# Designing a minibinder against a PaaI family thioesterase

The target was a PaaI family thioesterase from a Dehalococcoidia bacterium, and the sequence used may represent one domain of the protein. The site lay across several β-strands and their adjoining loops, with a helix nearby. All structures and binding effects described here were predicted by computation, and none is an experimental finding.

Target sequence: MIKRVKMNTAWQQELIELFRGAPIAGFFGMTLSYDKQGHAHFILPYNPNLDHAGKGIHGGAIATLLDNAGWFAVAAQKEGVLVVTSEFKVHLLYPVKESELHAEGWVVKSGKRISVAEMRVSASDGELVAIGTGTYVTMEGVSMWEIGSNAP

Starting binder, 72 residues: MVEELLELIKRLAAQGKSAETIKAAIERLIRRSGSGNFSDKEKRAVNFTIRLQIKNPQDAADVVEFFDELAQ

Computed backbone of the complex, before any changes:
């Protein structure tokens, strides 16, 4: 079923390139894309450096995927403006080892200042290994491009 | 049937087949089985495999949407 969502594909592409250059993207080995509904998708190939001592995938790595999925889903609706995570909740449902992971995030409510997203992570066999919700704040009057750099 | 579909997608993507070729192959397999009934877990596995195997994200999204419509 095709959902009718207003899409800013040029801004989505900028967000994809922003993430590609982020140190965490390279450290994890994960990539960002968007679907036709505007949901954010992350694919994380198995990275043994993200295992905990018991050799399962660390819950913190899964939590990072959840936050990224929510953040980028919200950011796609907030062109050029800084978005920050206020909080997000993680429910780890199923332990997982030696698997690729897929995270998906989507906006539930897009407010001027506060947005809410839902997120999920599944394993390669389709098992739902985590779900979450997140609250994201738009920093009105602050450009995403002004953080950490001088424009000229 | 899910296993056969996953193997089909992996094989065609590895051969560099187009999104259109992959969609046509998916449709033929599902029609041959006589049913497009998939559990939510099975749908997620297929969606995941498509996104993992098809390098171009727009092509992957196209194939995922095509499969999701067939699997309704």
């Amino acid at each position: 079923m095709i959902k009718r969502v207003k899409m800013n594909t040029a801004w989505q592409q900028e967000l994809i390139e922003l993430f590609r250059g982020a140190p965490i993207a390279g450290f994890f080995g994960m990539t960002l894309s968007y679907d036709k509904q505007g949901h954010a998708h992350f694919i994380l190939p198995y990275n043994p450096n993200l295992d905990h001592a018991g050799k399962g995938i660390h819950g913190g790595a899964i939590a990072t995927l959840l936050d990224n999925a929510g953040w980028f889903a919200v950011a796609a609706q907030k062109e050029g403006v800084l978005v920050v995570t206020s909080e997000f909740k993680v429910h780890l449902l199923y332990p997982v080892k030696e698997s690729e992971l897929h995270a998906e995030g989507w906006v539930v409510k897009s407010g001027k200042r506060i947005s809410v997203a839902e997120m999920r992570v599944s394993a390669s066999d389709g098992e739902l290994v985590a779900i979450g919700t997140g609250t994201y704040v738009t920093m009105e009057g602050v450009s995403m491009w002004e953080i950490g750099s001088n424009a000229p | 049937m899910v296993e056969e579909l996953l193997e089909l997608i992996k094989r065609l993507a590895a051969q560099g087949k187009s999104a259109e070729t992959i969609k046509a192959a998916i449709e033929r397999l599902i029609r041959r089985s006589g049913s497009g009934n998939f559990s939510d877990k099975e749908k997620r596995a297929v969606n995941f495999t498509i996104r993992l195997q098809i390098k171009n994200p727009q092509d992957a999204a196209d194939v995922v949407e095509f499969f999701d419509e067939l699997a309704q």

The binder met the target mainly through its third helix. There, Lys41, Arg44 and Ala45 faced the target loop spanning Asp125 to Glu127, Phe48 lay against target Ile43 and His102, Arg51 hydrogen-bonded to target His41, and Leu52 touched target Glu100. From the fourth helix, Pro57 reached target Ser33 and Glu65 formed a salt bridge with target Lys36. Each trial was made on, and compared with, the best design so far, called the working design.

## Trial 1: Phe48Tyr + Pro57Gln

The Phe48Tyr + Pro57Gln form of the binder was predicted to grip the target less tightly, and was set aside. Phe48 had rested among target Ile43, Glu100, His102, Ser124 and their neighbours, while Pro57 had touched target Ser33. The mutations added a hydroxyl to the aromatic ring and replaced a compact, rigid residue with a flexible amide. The variant could not be placed reliably on the target, so neither change could be singled out.

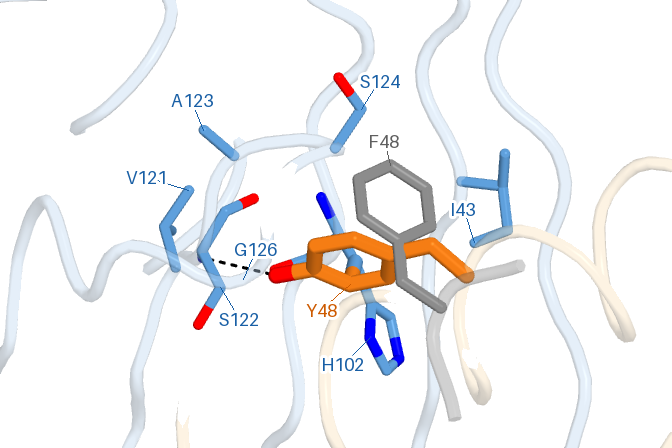
Phe48Tyr near target Ile43, His102 and Ser124, with the old side chain in gray, the new one in orange and target residues in blue. Only one of the repeated predictions is pictured each time, with dashes for its possible hydrogen bonds; the text goes by what most predictions agree on, which may be fewer bonds.

## Trial 2: Arg51Glu + Glu65Asp

Taken alone, the Arg51Glu + Glu65Asp variant was expected to bind far less tightly than the working design. Arg51 had lain against target His41 and hydrogen-bonded to it, and Glu65 had paired with target Lys36. No dependable binding position emerged. A negative charge at position 51 might have been repelled by target Asp35, and the shorter aspartate might have reached Lys36 less easily. The variant was discarded.

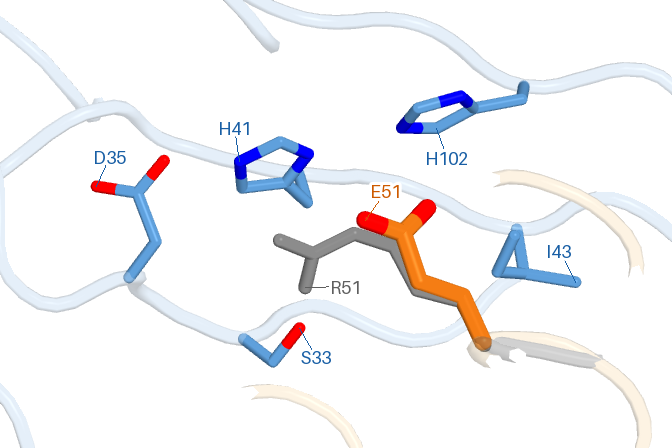
Arg51Glu near target Asp35, His41 and Ile43, with the variant laid onto the earlier design's pose.

## Trial 3: Leu52Arg + Asp62Glu

Were the binder to take on Leu52Arg + Asp62Glu, the predicted result would be essentially no change in binding. Arg52 kept the leucine's contact with target Glu100 and added a salt bridge to it. On the fourth helix, Glu62 lost the faint contact that Asp62 had made with target Lys36, while binder Ala61 came to rest against target Asp35. Exposed salt bridges often yield little, because water already solvates both charges well, and that may have applied here. The starting binder remained the working design.

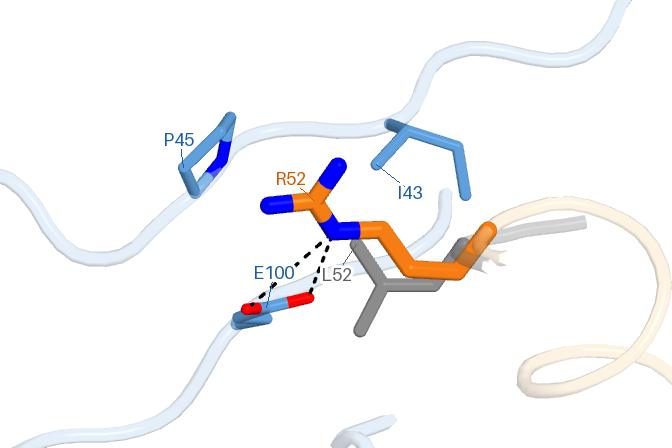
Leu52Arg beside target Ile43, Pro45 and Glu100.

## Trial 4: Lys41His + Pro57His

The computed affinity conferred by Lys41His + Pro57His trailed that of the working design. Lys41 had stretched along the target's Asp125 to Glu127 loop and formed a salt bridge with Glu127. Histidine, shorter and mostly uncharged, was probably a poor substitute beside this acidic loop. A bulkier ring also replaced Pro57 next to target Ser33, and the variant's placement was too uncertain to separate the effects. Neither mutation was kept.

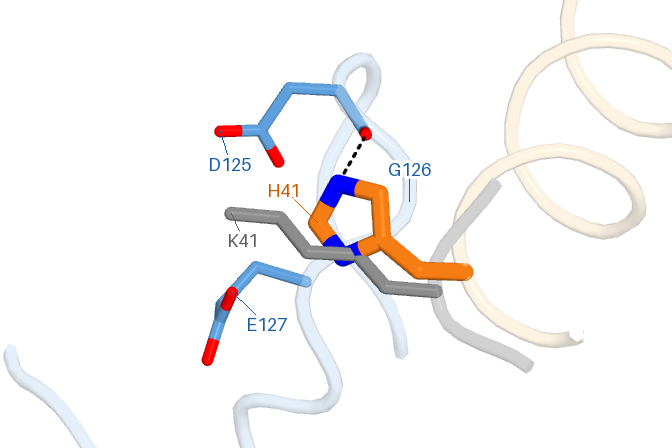
Lys41His beside target Asp125, Gly126 and Glu127.

## Trial 5: Arg51Phe + Leu52Lys

The Arg51Phe + Leu52Lys form was predicted to grip the target far more tightly, and became the working design. Phe51 gave up the arginine's hydrogen bond to target His41 but spread across target Ser33, Asp35, His41 and Ile43. Lys52 retained contact with target Glu100 and formed a salt bridge to it. Elsewhere, binder Arg44 and Glu65 settled against target Arg120 and Lys36, respectively, while Phe48 drew away from target Leu101 and Ala123.

A flat, nonpolar ring can cover a strand surface and shield it from water. Since a similar salt bridge at position 52 had brought no net gain in trial 3, Phe51 seemed the likelier source of the improvement, although it was never tested alone.

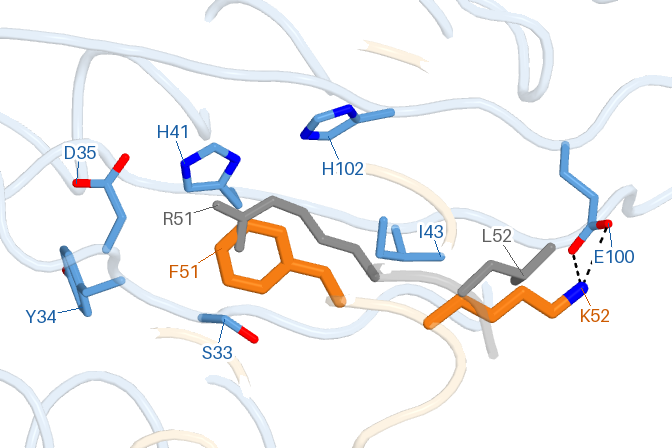
Arg51Phe + Leu52Lys against target Ser33, Asp35, His41, Ile43 and Glu100.

## Trial 6: Lys41Met + Phe51Met

The Lys41Met + Phe51Met variant was expected to bind far less tightly than the working design, and was dropped. Lys41 had been forming salt bridges with target Asp125 and Glu127, which neutral methionine could not reproduce. At position 51, methionine remained nonpolar but lacked the rigid face that had covered target His41 and Ile43. Either loss might explain why no convincing complex was obtained.

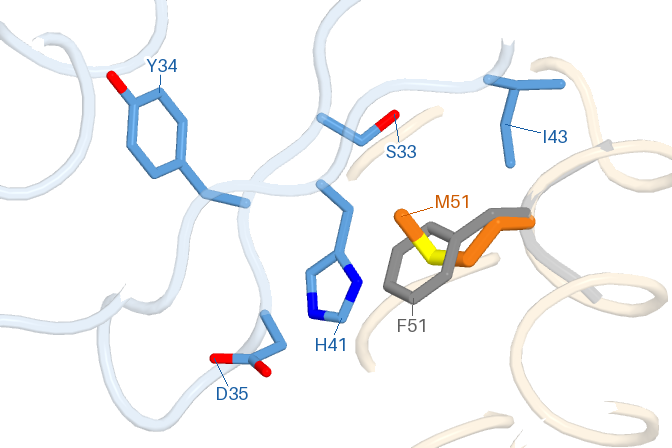
Phe51Met near target Asp35, His41 and Ile43, with the variant laid onto the earlier design's pose.

## Trial 7: Ala45Thr + Glu65His

Adopting Ala45Thr + Glu65His would, by prediction, bring a large loss of binding. Ala45 had sat against target Asp125, where a branched threonine might have been crowded, and threonine also favors helices less than alanine does. His65 removed the negative charge that had paired with target Lys36. With no trustworthy arrangement of the complex, these explanations remained conjectures, and the working design stood.

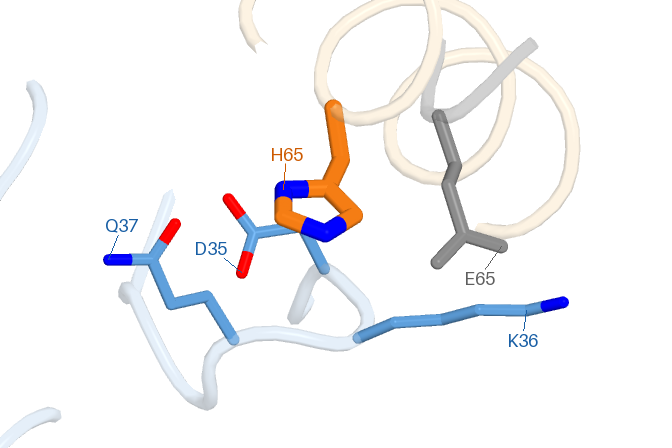
Glu65His near target Asp35, Lys36 and Gln37.

## Trial 8: Phe48Tyr + Val64Asn

The modelled affinity conferred by Phe48Tyr + Val64Asn exceeded that of the working design, and both mutations were carried forward. Tyr48 preserved the ring's contacts with target Ile43, Glu100, His102 and Ser124 and added a hydrogen bond to Glu100. Asn64 grazed target Asp35, where valine had made no lasting contact. Binder Ala61 gained contact with target Lys36, while Phe51 left target Ser33 and Lys52 no longer lay closely against Glu100.

The new hydrogen bond offered a plausible reason for the gain. Yet Phe48Tyr had also been part of the weaker variant in trial 1, so its accompanying mutation or the residues now at positions 51 and 52 probably mattered.

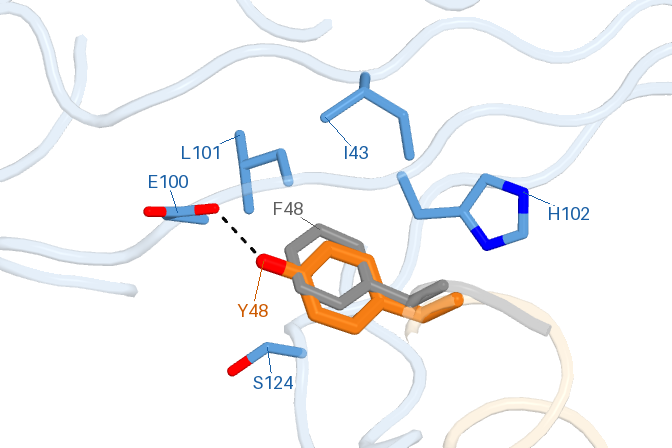
Phe48Tyr among target Ile43, Glu100, His102 and Ser124.

## Trial 9: Lys41Asp + Phe51Tyr

The Lys41Asp + Phe51Tyr form was predicted to hold the target far less tightly, and was rejected. Asp41 replaced the salt bridge to target Glu127 with a negative charge facing an acidic loop. Tyr51 added a hydroxyl to the ring that had lain on target Asp35, His41 and Ile43. The variant found no reliable position. Charge repulsion was a reasonable suspect, but the tyrosine could also have contributed.

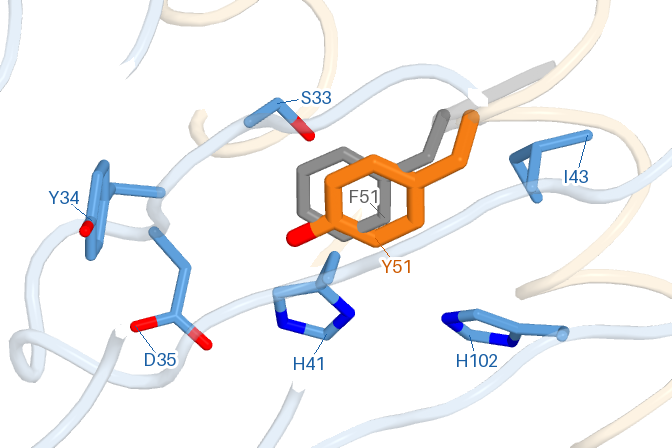
Phe51Tyr near target Asp35, His41 and Ile43.

## Trial 10: Phe51Lys + Ala61Gly

The Phe51Lys + Ala61Gly variant was expected to bind much more weakly than the working design, and was not kept. Lys51 put a flexible, charged chain where the ring had covered target His41 and Ile43. Gly61 removed the methyl group that had touched target Asp35 and Lys36, and may have loosened the fourth helix. Both changes plausibly cost nonpolar contact, though the complex was too uncertain to show this.

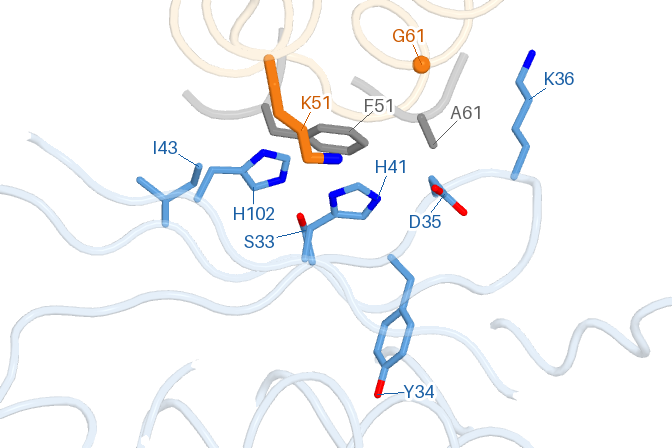
Phe51Lys + Ala61Gly near target Asp35, Lys36, His41 and Ile43.

## Trial 11: Lys41Glu + Tyr48Trp

Were the binder to take on Lys41Glu + Tyr48Trp, the computed result would be a large loss of binding. Glu41 again reversed the charge facing target Asp125 and Glu127. Trp48 removed the hydroxyl that had bonded to target Glu100 and brought a larger ring system to the space between target Ile43, His102 and Ser124. Repulsion or crowding might have been responsible, but no credible placement was available to distinguish them. The working design was unchanged.

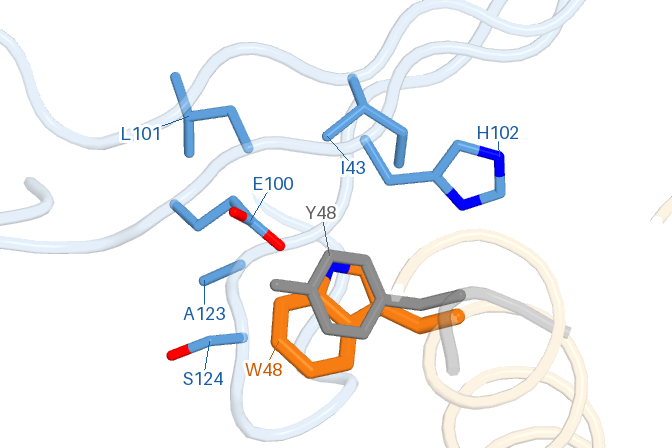
Tyr48Trp near target Ile43, Glu100, His102 and Ser124.

## Trial 12: Phe51Leu + Glu65Val

The predicted affinity conferred by Phe51Leu + Glu65Val fell far below that of the working design. Leu51 still touched target His41 and Ile43 and reached His102, but lost Asp35. Val65 only brushed target Lys36 and Gln37, where glutamate had rested against Lys36. Binder Tyr48 also lost contact with target His102, and binder Arg44 moved away from target Arg120, giving up a contact while relieving a close approach of like charges. The pattern suggested that shorter side chains seated the binder less well, and the variant was discarded.

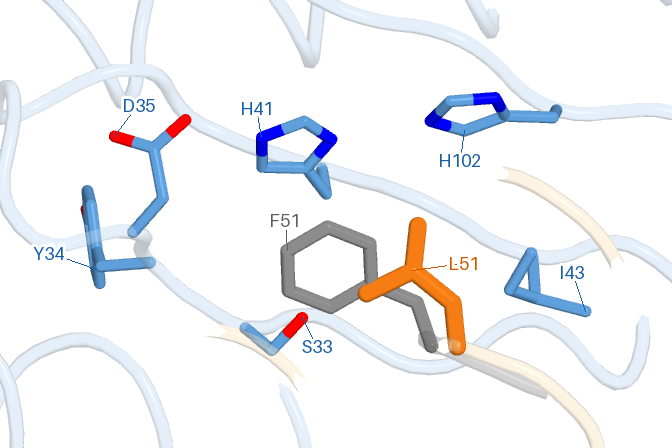
Phe51Leu near target Asp35, His41, Ile43 and His102.

## Trial 13: Ala45Gly + Asp62Ala

The Ala45Gly + Asp62Ala form was modelled as gripping the target less tightly, and was set aside. Where Ala45 had pressed against target Asp125, glycine only skimmed the loop from Ser124 to Gly126. Asp62 had by now formed a salt bridge with target Lys36, which alanine reduced to a glancing contact. Each mutation removed an interaction, and the loss may have reflected both.

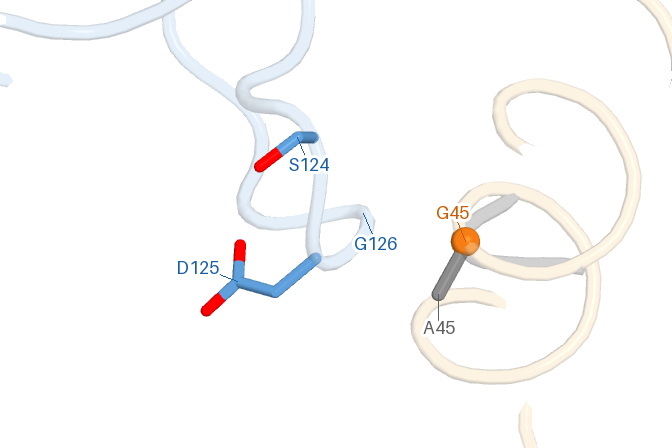
Ala45Gly beside target Ser124, Asp125 and Gly126.

## Trial 14: Asn47Lys + Pro57Thr

The Asn47Lys + Pro57Thr variant was expected to bind more tightly than the working design, and replaced it. Lys47, like the asparagine before it, made only marginal contact with target His102. Pro57 was no longer in steady contact with the target, and Thr57 restored the contact with Ser33. A small side chain may have suited this spot better than the glutamine and histidine tried earlier, but each had been paired with a different mutation, so threonine could not be given sole credit.

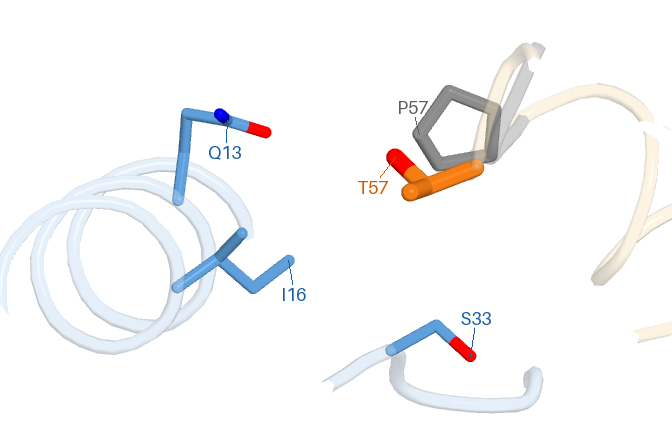
Pro57Thr near target Gln13, Ile16 and Ser33.

## Trial 15: Phe51Tyr + Asn64Leu

Introducing Phe51Tyr + Asn64Leu would, by prediction, cause a large loss of binding. Phe51 had covered target Asp35, His41 and Ile43, and Asn64 had lightly touched Asp35. Leu64 brought a nonpolar group near that acid, while Tyr51 added a hydroxyl that may have lacked room or a partner. As in trial 9, a variant carrying Tyr51 could not be positioned with confidence, which strengthened the suspicion against it without isolating it. Neither mutation was retained.

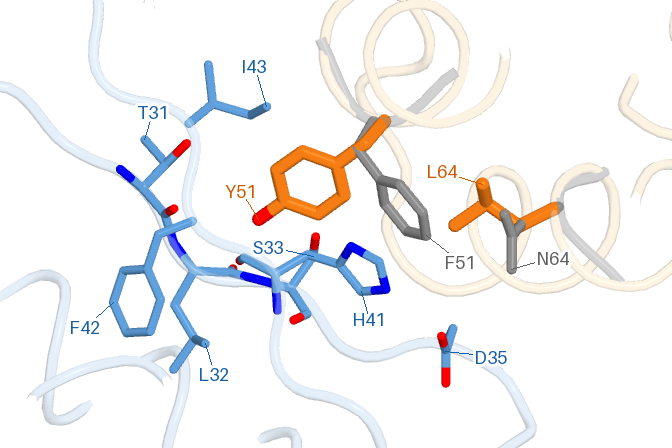
Phe51Tyr + Asn64Leu near target Ser33, Asp35, His41 and Ile43, with the variant laid onto the earlier design's pose.

## Trial 16: Arg31Lys + Lys55Val

The computed affinity conferred by Arg31Lys + Lys55Val trailed that of the working design by a wide margin, and the variant was dropped. Position 31 lay in the binder's second helix and position 55 in a loop, and neither touched the target consistently before or after mutation. The contacts did not explain the result, although an effect on the binder's own fold was possible.

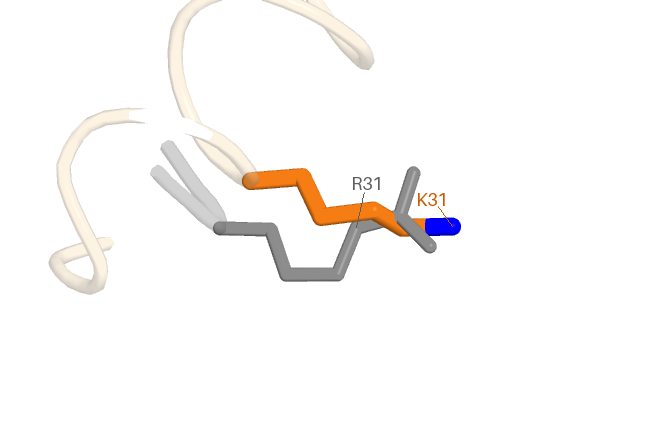
Arg31Lys, with no target residue close enough to be drawn.

## The final design

The best design overall came from trial 14 and carried Asn47Lys + Phe48Tyr + Arg51Phe + Leu52Lys + Pro57Thr + Val64Asn. It was predicted to bind far more tightly than the starting binder, and its interface was modelled with confidence.

Final binder: MVEELLELIKRLAAQGKSAETIKAAIERLIRRSGSGNFSDKEKRAVKYTIFKQIKNTQDAADVNEFFDELAQ

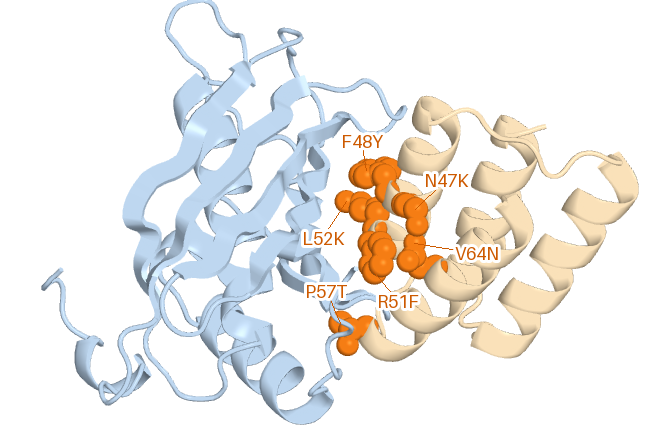
The whole final complex, with the target in pale blue, the binder in pale orange and the side chains that differ from the start as orange spheres.

## What the target wanted from a binder

The predictions favored two aromatic residues on the binder's third helix: phenylalanine at position 51, covering target Asp35, His41 and Ile43, and tyrosine at 48, lying against target Ile43, His102 and Ser124 and hydrogen-bonding to Glu100. Around them, the favored design placed lysine at 41 against target Asp125 and Glu127, and lysine at 52 against target Glu100. Arg44, which was never varied, hydrogen-bonded to the backbone of target Gly126. Small side chains fitted the close approaches, with alanine at 45 and 61 and threonine at 57, while acidic residues at 62 and 65 faced target Lys36.

The predictions disfavored variants that removed or reversed the charge at 41, replaced Phe51 even with tyrosine or leucine, enlarged position 48 to tryptophan, put glycine at 45 or 61, or weakened the acidic pairing with Lys36. Because mutations were always tried in pairs, these preferences were inferences from recurring patterns and modelled contacts, and even changes away from the interface could carry a predicted cost.